# Design review: a minibinder against Turicibacter YheD

The target was endospore coat-associated protein YheD from Turicibacter.

Target sequence: MNSKTKNGINFDLRLHVQKNGSGEWVVTTIYPRFSLTDSIVTNINSGGATNYLIPFLKQEDPECTYDMERYLEVFALQLARHLDQLQMEKYNETLDEIGIDIGLDDMKKIWIYEVNWRPGCPPAFYLELDVVKNTIHYAIFLANKNKLNSTSD

Starting binder sequence: SKSYKEIIQELKDELNELADQIADYSEDLLEKVENPKDEDDIEEIEKDEKRLKRLIYRFNKARRRLKRLQ

The predicted pose of the binder on its target:
Amino acid sequence: MNSKTKNGINFDLRLHVQKNGSGEWVVTTIYPRFSLTDSIVTNINSGGATNYLIPFLKQEDPECTYDMERYLEVFALQLARHLDQLQMEKYNETLDEIGIDIGLDDMKKIWIYEVNWRPGCPPAFYLELDVVKNTIHYAIFLANKNKLNSTSD
Amino acid sequence: SKSYKEIIQELKDELNELADQIADYSEDLLEKVENPKDEDDIEEIEKDEKRLKRLIYRFNKARRRLKRLQ
């Protein structure tokens, strides 16, 4: 069950999902995470590319890279929608951002390590901006929806 | 002691105020995000996003309470 690269380096995957400017769940980003020491090793061996999903998957599963990307995206969206529904049913609350930490086993089965309601920003500059953009567009969606629901007399 | 109608009106007023704050803050932040210049801009964007998320949380909390009362 341990998520390990071909070279035996431990990793997990962060699946970062948000509601967008239409109020719909989207996968903002997926990226691998390593310990600090392992991150230095993987960056040296790959020229820094392993901090991003597609280069990481090309290194680890070159024949199924895009099938794996889609598999992870579908899983992330299904889980987010399910958790959002459960939150509404049990607590009358909606979710708008979830960080899902997973591992992959030898059979490509997903193992959920943790689900975070307030995930931290991704470490890479472009990934951070993608998260902020979705947050902004969702905030605008909420404000606009409030105007449409208000009496305008 | 506040009446039921007063509580509902206060929640509607709060939602409108929060929506205005969210709209204003989002517009300002979107401009920053489109043209970041350096690491200081990124750090400021992170702080601004956290503040925006707090506004969204307060908005959703007030909306939830209003829905329960209606």
């Amino acid at each position: 069950m341990n998520s390990k690269t071909k070279n035996g380096i431990n990793f997990d995957l962060r699946l970062h999902v948000q509601k967008n400017g239409s109020g719909e769940w989207v996968v903002t980003t997926i990226y691998p995470r390593f310990s600090l020491t392992d991150s230095i090793v993987t960056n040296i061996n790959s020229g820094g590319a392993t901090n991003y999903l597609i280069p990481f998957l090309k290194q680890e599963d070159p024949e199924c890279t895009y099938d794996m990307e889609r598999y992870l995206e579908v899983f992330a969206l299904q889980l987010a929608r399910h958790l959002d529904q459960l939150q509404m049913e049990k607590y009358n609350e909606t979710l708008d951002e979830i960080g899902i930490d997973i591992g992959l086993d030898d059979m490509k089965k997903i193992w959920i390590y943790e689900v975070n309601w307030r995930p931290g920003c991704p470490p890479a500059f472009y990934l951070e901006l993608d998260v902020v953009k979705n947050t902004i567009h969702y905030a605008i969606f909420l404000a606009n929806k409030n105007k449409l629901n208000s009496t305008s007399d | 002691s506040k009446s039921y109608k007063e509580i509902i009106q206060e929640l509607k007023d709060e939602l409108n105020e929060l929506a205005d704050q969210i709209a204003d803050y989002s517009e300002d932040l979107l401009e920053k995000v489109e043209n970041p210049k350096d690491e200081d801009d990124i750090e400021e964007i992170e702080k601004d996003e956290k503040r925006l998320k707090r506004l969204i949380y307060r908005f959703n909390k007030a909306r939830r309470r209003l829905k329960r009362l209606q």

Every structure and binding outcome here came from computational prediction, not from measurement.

## 1. N16L, V33L and R63K

On binder helix 1, N16 hydrogen-bonded to target N146 and S150, and V33 lay against target V132, K133 and I136. On helix 2, R63 sat near the like-charged target K145. The predicted verdict on this variant was a severely impaired binder. It could not be placed reliably on the target. Losing the N16 hydrogen bonds may have mattered, but no swap was isolated.

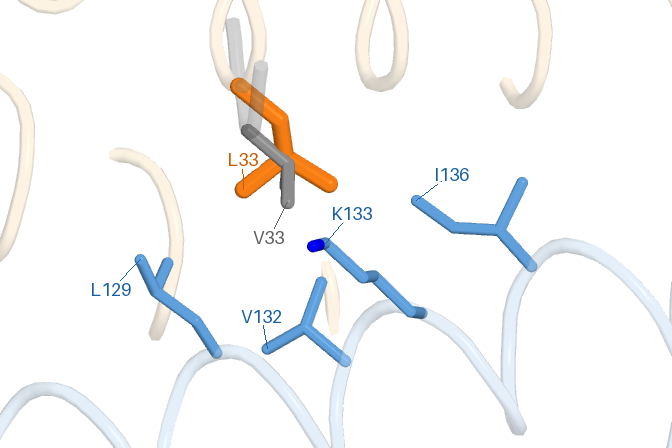
Binder swap V33L, with the old side chain gray, the new one orange and target L129, V132, K133 and I136 blue. Each close-up shows one of several predicted models, with close polar atoms joined by dashes; a bond that most other predictions lack is treated as absent in the text.

## 2. S26R

The small S26 on binder helix 1 rested against target I140. In the prediction, the S26R variant seemed to bind far less strongly than its parent, still the starting design. No dependable binding arrangement emerged. A long, charged arginine probably fitted poorly against this hydrophobic surface.

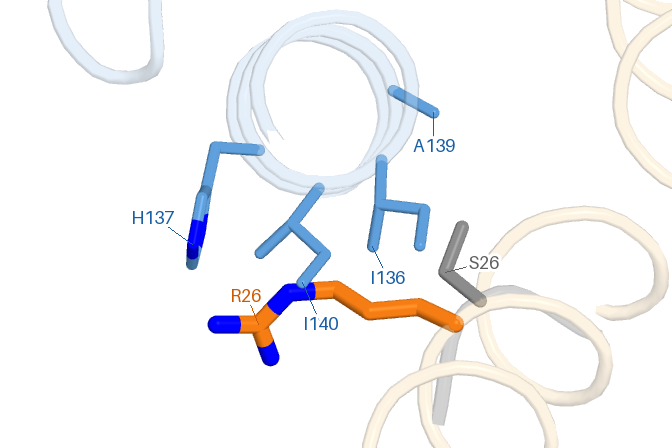
S26R overlaid on the parent's pose, beside target I136, H137, A139 and I140.

## 3. I56F

I56 on binder helix 2 nestled among target Y138, A139 and L142. The computed outcome for I56F, compared with the parent, was a large loss. Phenylalanine touched the same residues, and contacts elsewhere shifted only modestly. The ring may have been the wrong shape, though the contacts did not explain the drop.

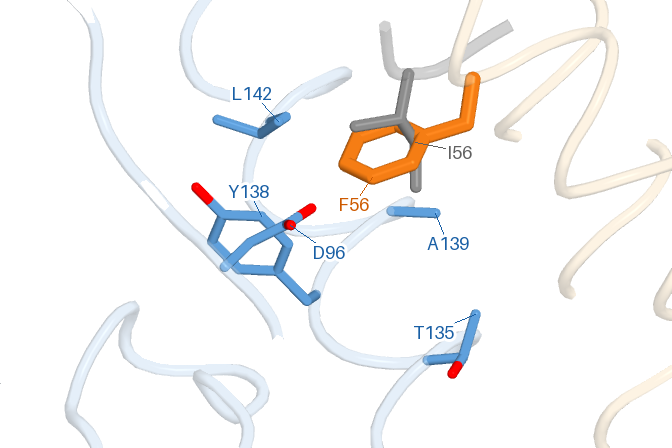
I56F among target T135, Y138, A139 and L142.

## 4. K67R

K67, near the end of binder helix 2, had no lasting contact with the target. The K67R variant probably bound better, going by the prediction. Arginine hydrogen-bonded to target loop residue N92, including its backbone, although binder E49 lost contact with target T135, and binder V33 with target V132. The guanidinium group, rich in hydrogen-bond donors, likely gripped the loop where lysine could not. K67R was carried forward.

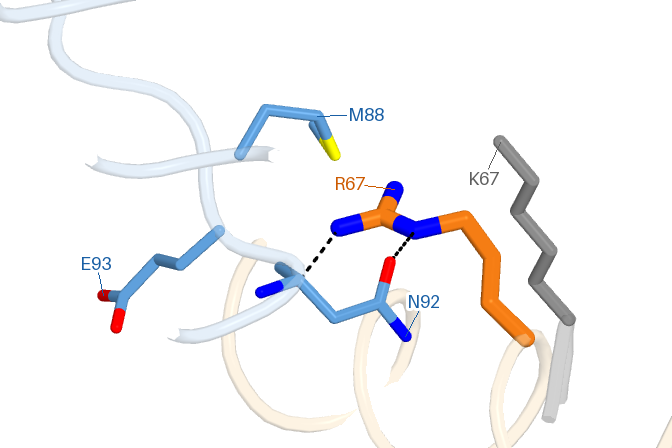
K67R beside target M88, N92 and E93.

## 5. I56A

In the new parent, binder I56 leaned on target A139. The I56A swap sharply reduced predicted binding. The modelled complex became uncertain, perhaps because alanine left a hydrophobic gap. Together with I56F, this suggested a site sensitive to size in both directions.

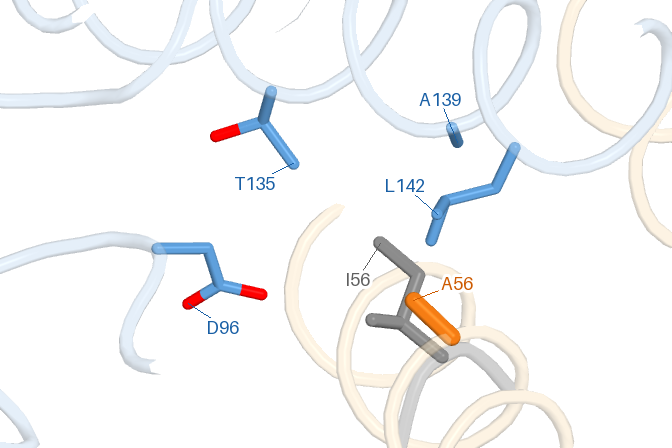
I56A near target D96, T135, A139 and L142.

## 6. L29P

L29 on binder helix 1 touched target I136. The computed verdict on L29P was a greatly weakened binder. The variant found no convincing position on the target. Proline lacks a backbone amide hydrogen, so it may have disrupted the helix as well as removing leucine's contact.

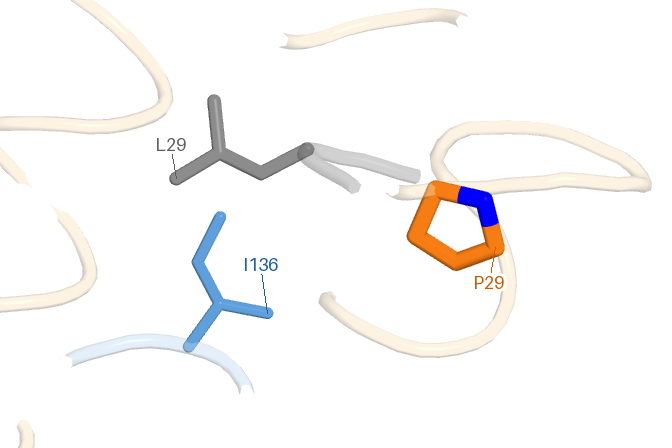
L29P overlaid on the parent's pose, next to target I136.

## 7. E46M

E46 on binder helix 2 lay against target E128, bringing two negative charges together. The E46M variant appeared, as modelled, to bind more strongly than the parent. Methionine reached target C121 and V132, while binder E49 regained its hydrogen bond to target T135 and binder I42 met target L129. Replacing charge repulsion with a flexible nonpolar contact was the likely benefit. E46M joined K67R in the parent.

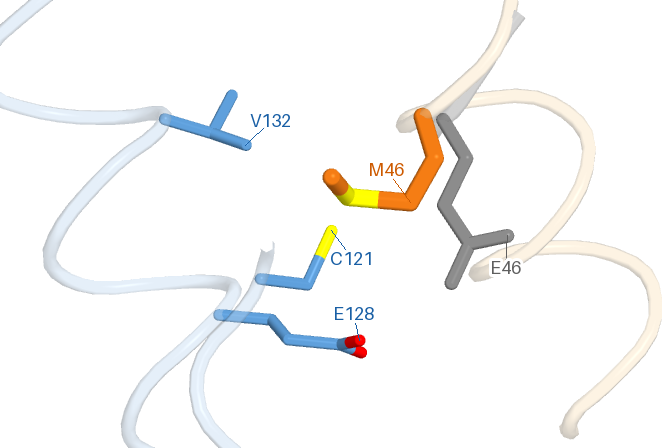
E46M with target C121, E128 and V132.

## 8. I42H

I42 on binder helix 2 contacted target F125 and L129. Against the parent, the predicted outcome for I42H was a wash. Histidine kept the contact with target F125, gave up L129 and hydrogen-bonded to E128. The polar gain plausibly offset the hydrophobic loss, and the swap was not kept.

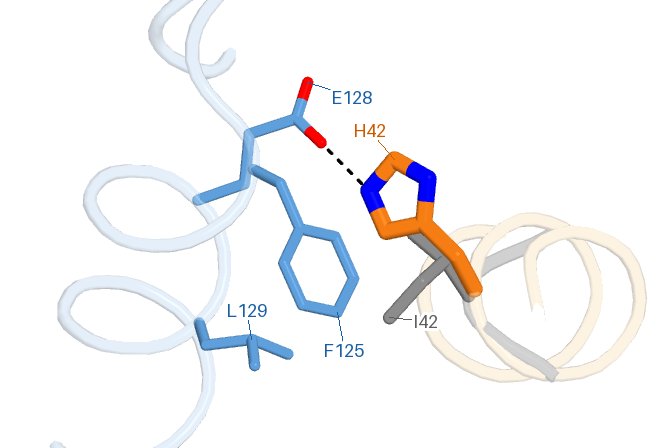
I42H beside target F125, E128 and L129.

## 9. N16L, A19H and L29I

Along binder helix 1, N16 hydrogen-bonded to target N146 and S150, A19 sat against target A143 and N146, and L29 met target I136. By the prediction, this variant probably bound far worse. Its placement was too uncertain to read contacts from. Lost hydrogen bonds, crowding by histidine or isoleucine's different branching could each have contributed.

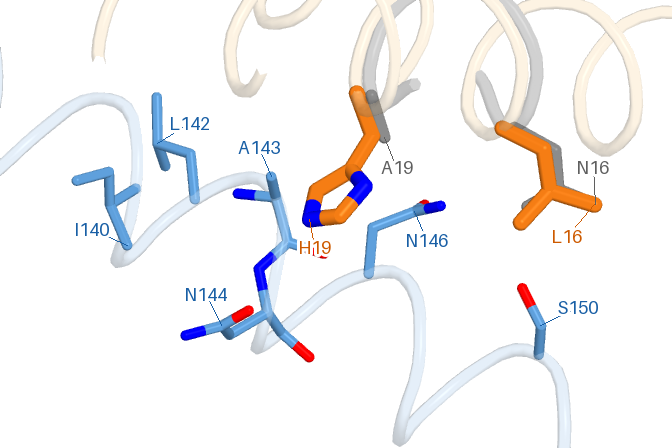
A19H and N16L overlaid on the parent's pose, near target A143, N146 and S150.

## 10. K12Y, L15F and F59W

On binder helix 1, K12 had no consistent target partner and L15 only grazed target N146. F59 on helix 2 covered target L142 and N146. Together, these swaps greatly reduced computed binding. The new aromatic side chains found no additional partners, and the losses elsewhere included the hydrogen bond from binder N16 to target N146 and the contact of binder A19 with target A143. Extra bulk may have nudged helix 1 away, though no single swap could be blamed.

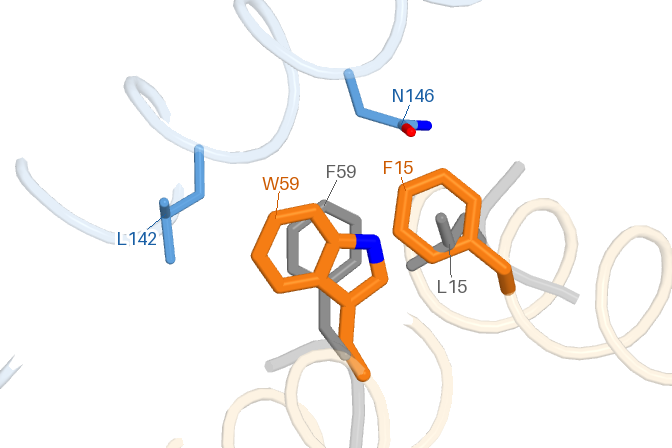
F59W and L15F with target L142 and N146.

## 11. L29Y

Binder L29 still rested on target I136. The verdict predicted for L29Y was a much poorer binder. No trustworthy docking emerged. Tyrosine suits a helix far better than proline does, so the two losses together suggested that leucine's size and aliphatic shape mattered too.

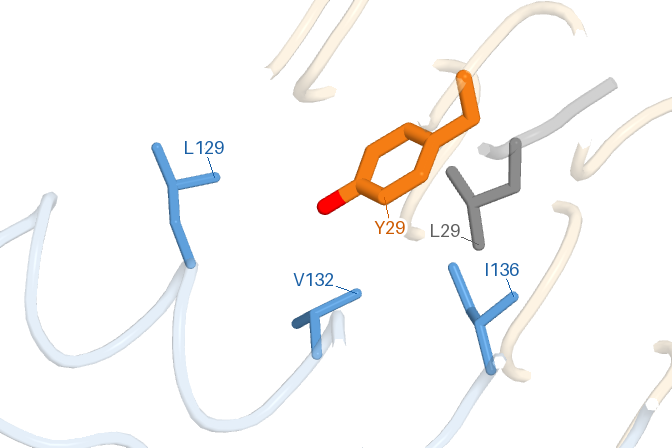
L29Y near target L129, V132 and I136.

## 12. F59T

The ring of binder F59 lay across target L142 and N146. The modelled F59T variant seemed to bind less strongly than the parent. Threonine only brushed those residues, and helix 1 contacts rearranged, with binder N16 again losing its hydrogen bond to target N146. Threonine was probably too small to fill the ring's place.

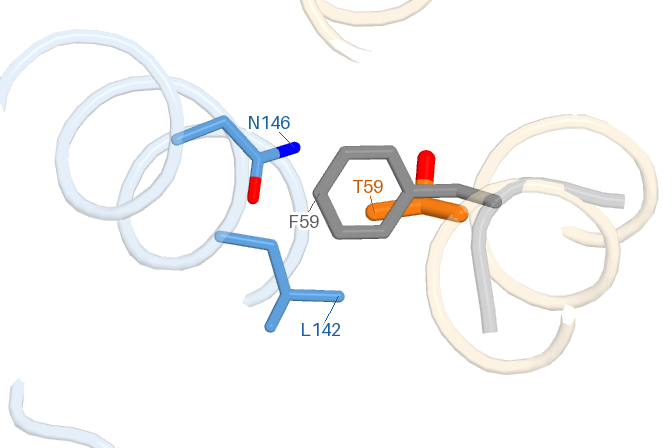
F59T beside target L142 and N146.

## 13. N60F, K61R and R64K

On binder helix 2, N60 skimmed target T94, D96 and L142, while K61 made no stable target contact. Binder R64 touched target N92 and formed a salt bridge with target E93. Relative to the parent, the predicted outcome was a gain.

Binder F60 settled among target E93, T94, D96, Y138 and L142. Binder R61 remained unengaged, and K64 met target Y91. New salt bridges joined binder K53 to target D96 and binder R63 to target E93, while binder R67 kept only its backbone-directed hydrogen bond to target N92. The phenyl ring may have filled space between the target's loop and helix, but its share was not isolated. All three swaps were carried forward.

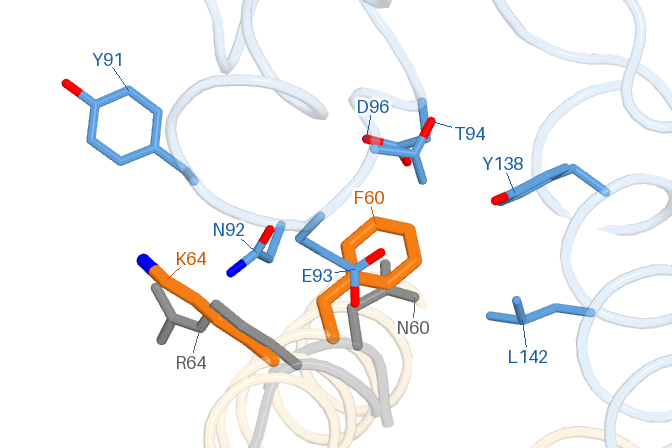
N60F and R64K among target Y91, E93, T94, D96, Y138 and L142.

## 14. S26A, L52H and R68K

Binder S26 touched target I140. On binder helix 2, L52 pressed against target I136 and A139, and R68 scarcely reached target N92. This variant probably bound much worse, according to the computation. Alanine kept the I140 contact, histidine only grazed leucine's former partners, and lysine held no lasting contact. Binder N16 also lost its bond to target S150, and binder K53 its bridge to target D96. A polar ring on a hydrophobic patch was a plausible cause, though L52H was not tried alone.

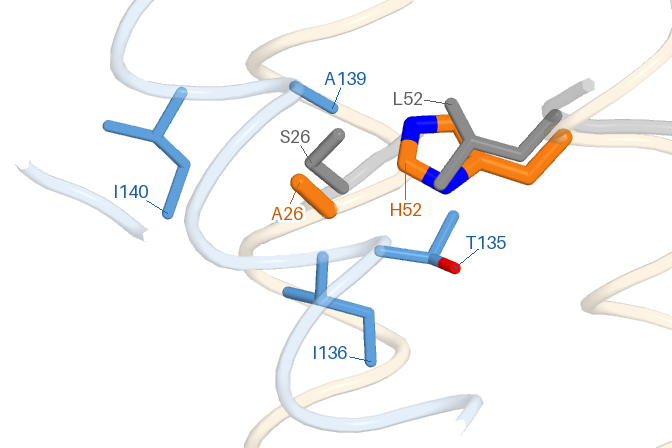
S26A and L52H with target T135, I136, A139 and I140.

## 15. V33K, M46Q and I56L

Binder V33 contacted target V132, K133 and I136; binder M46 met target C121, E128 and V132; and binder I56 touched target A139 and L142. In this binder, the three swaps cut predicted binding steeply. The complex could not be modelled with confidence. Added charge and polarity around target V132, repulsion from target K133 or altered branching at binder position 56 might have been responsible.

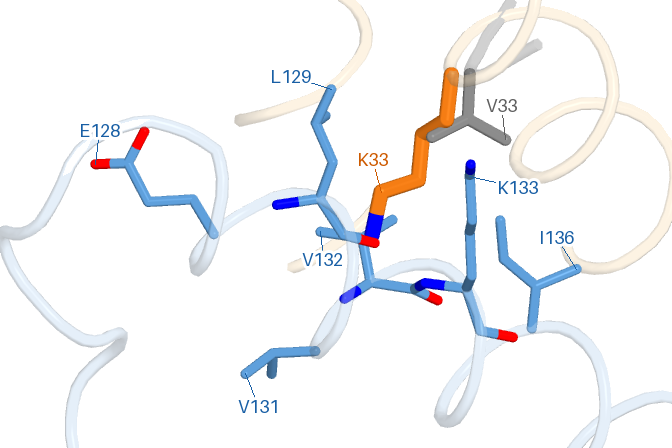
V33K overlaid on the parent's pose, near target L129, V132, K133 and I136.

## 16. R63M

R63 on binder helix 2 formed a salt bridge with target E93. The computed verdict on R63M was a roughly equivalent binder. Methionine made no persistent contact, but binder K64 took over the bridge to target E93 and hydrogen-bonded to the backbone of target Y91. That rearrangement probably compensated, and the parent was retained.

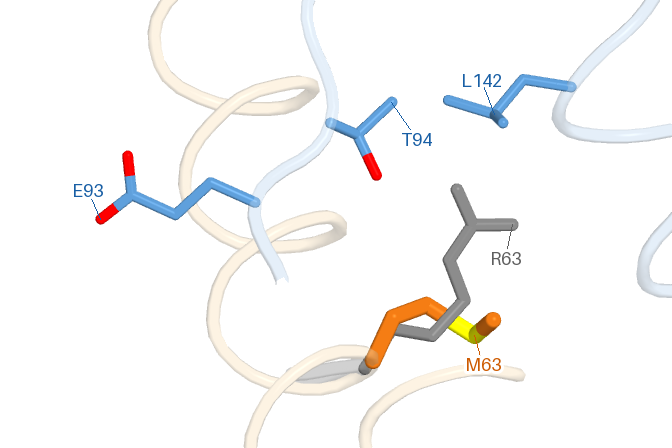
R63M near target E93, T94 and L142.

## The final design

The best design was variant 13, which carried E46M, N60F, K61R, R64K and K67R. It was predicted to bind far better than the start, through a confidently modelled interface.

Final sequence: SKSYKEIIQELKDELNELADQIADYSEDLLEKVENPKDEDDIEEIMKDEKRLKRLIYRFFRARKRLRRLQ

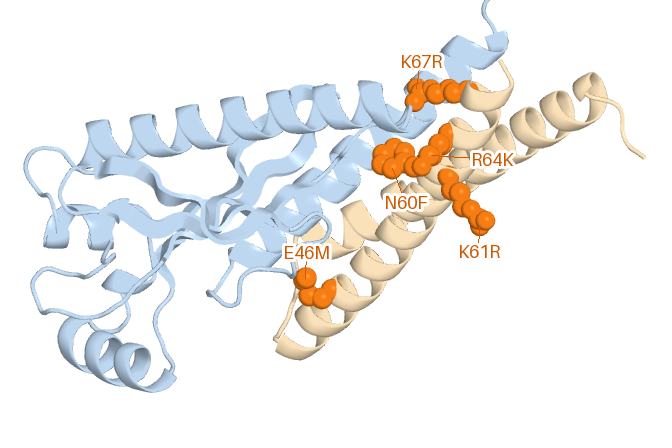
The whole final complex, with the target pale blue, the binder pale orange and side chains that differ from the start as orange spheres.

## What this target wanted

The predictions favored closely fitted nonpolar side chains along the target's helical surface from V132 to A143: binder L29, V33, L52 and I56, with the F59 ring over target L142. Small binder residues A19 and S26 and the hydrogen-bonding N16 completed that face. Positions 16, 19, 33 and 52 were changed only in combination, so their needs were less certain.

Near target E128, the predictions preferred methionine to glutamate at binder position 46. At the target loop from N92 to D96, they favored a hydrogen-bonding arginine at binder position 67 and the set of swaps that included F60. Binder positions 42 and 63 each tolerated the one swap tried there alone.

The predicted changes to avoid were arginine at binder position 26, proline or tyrosine at 29, a much larger or smaller side chain at 56, and a small polar replacement for F59.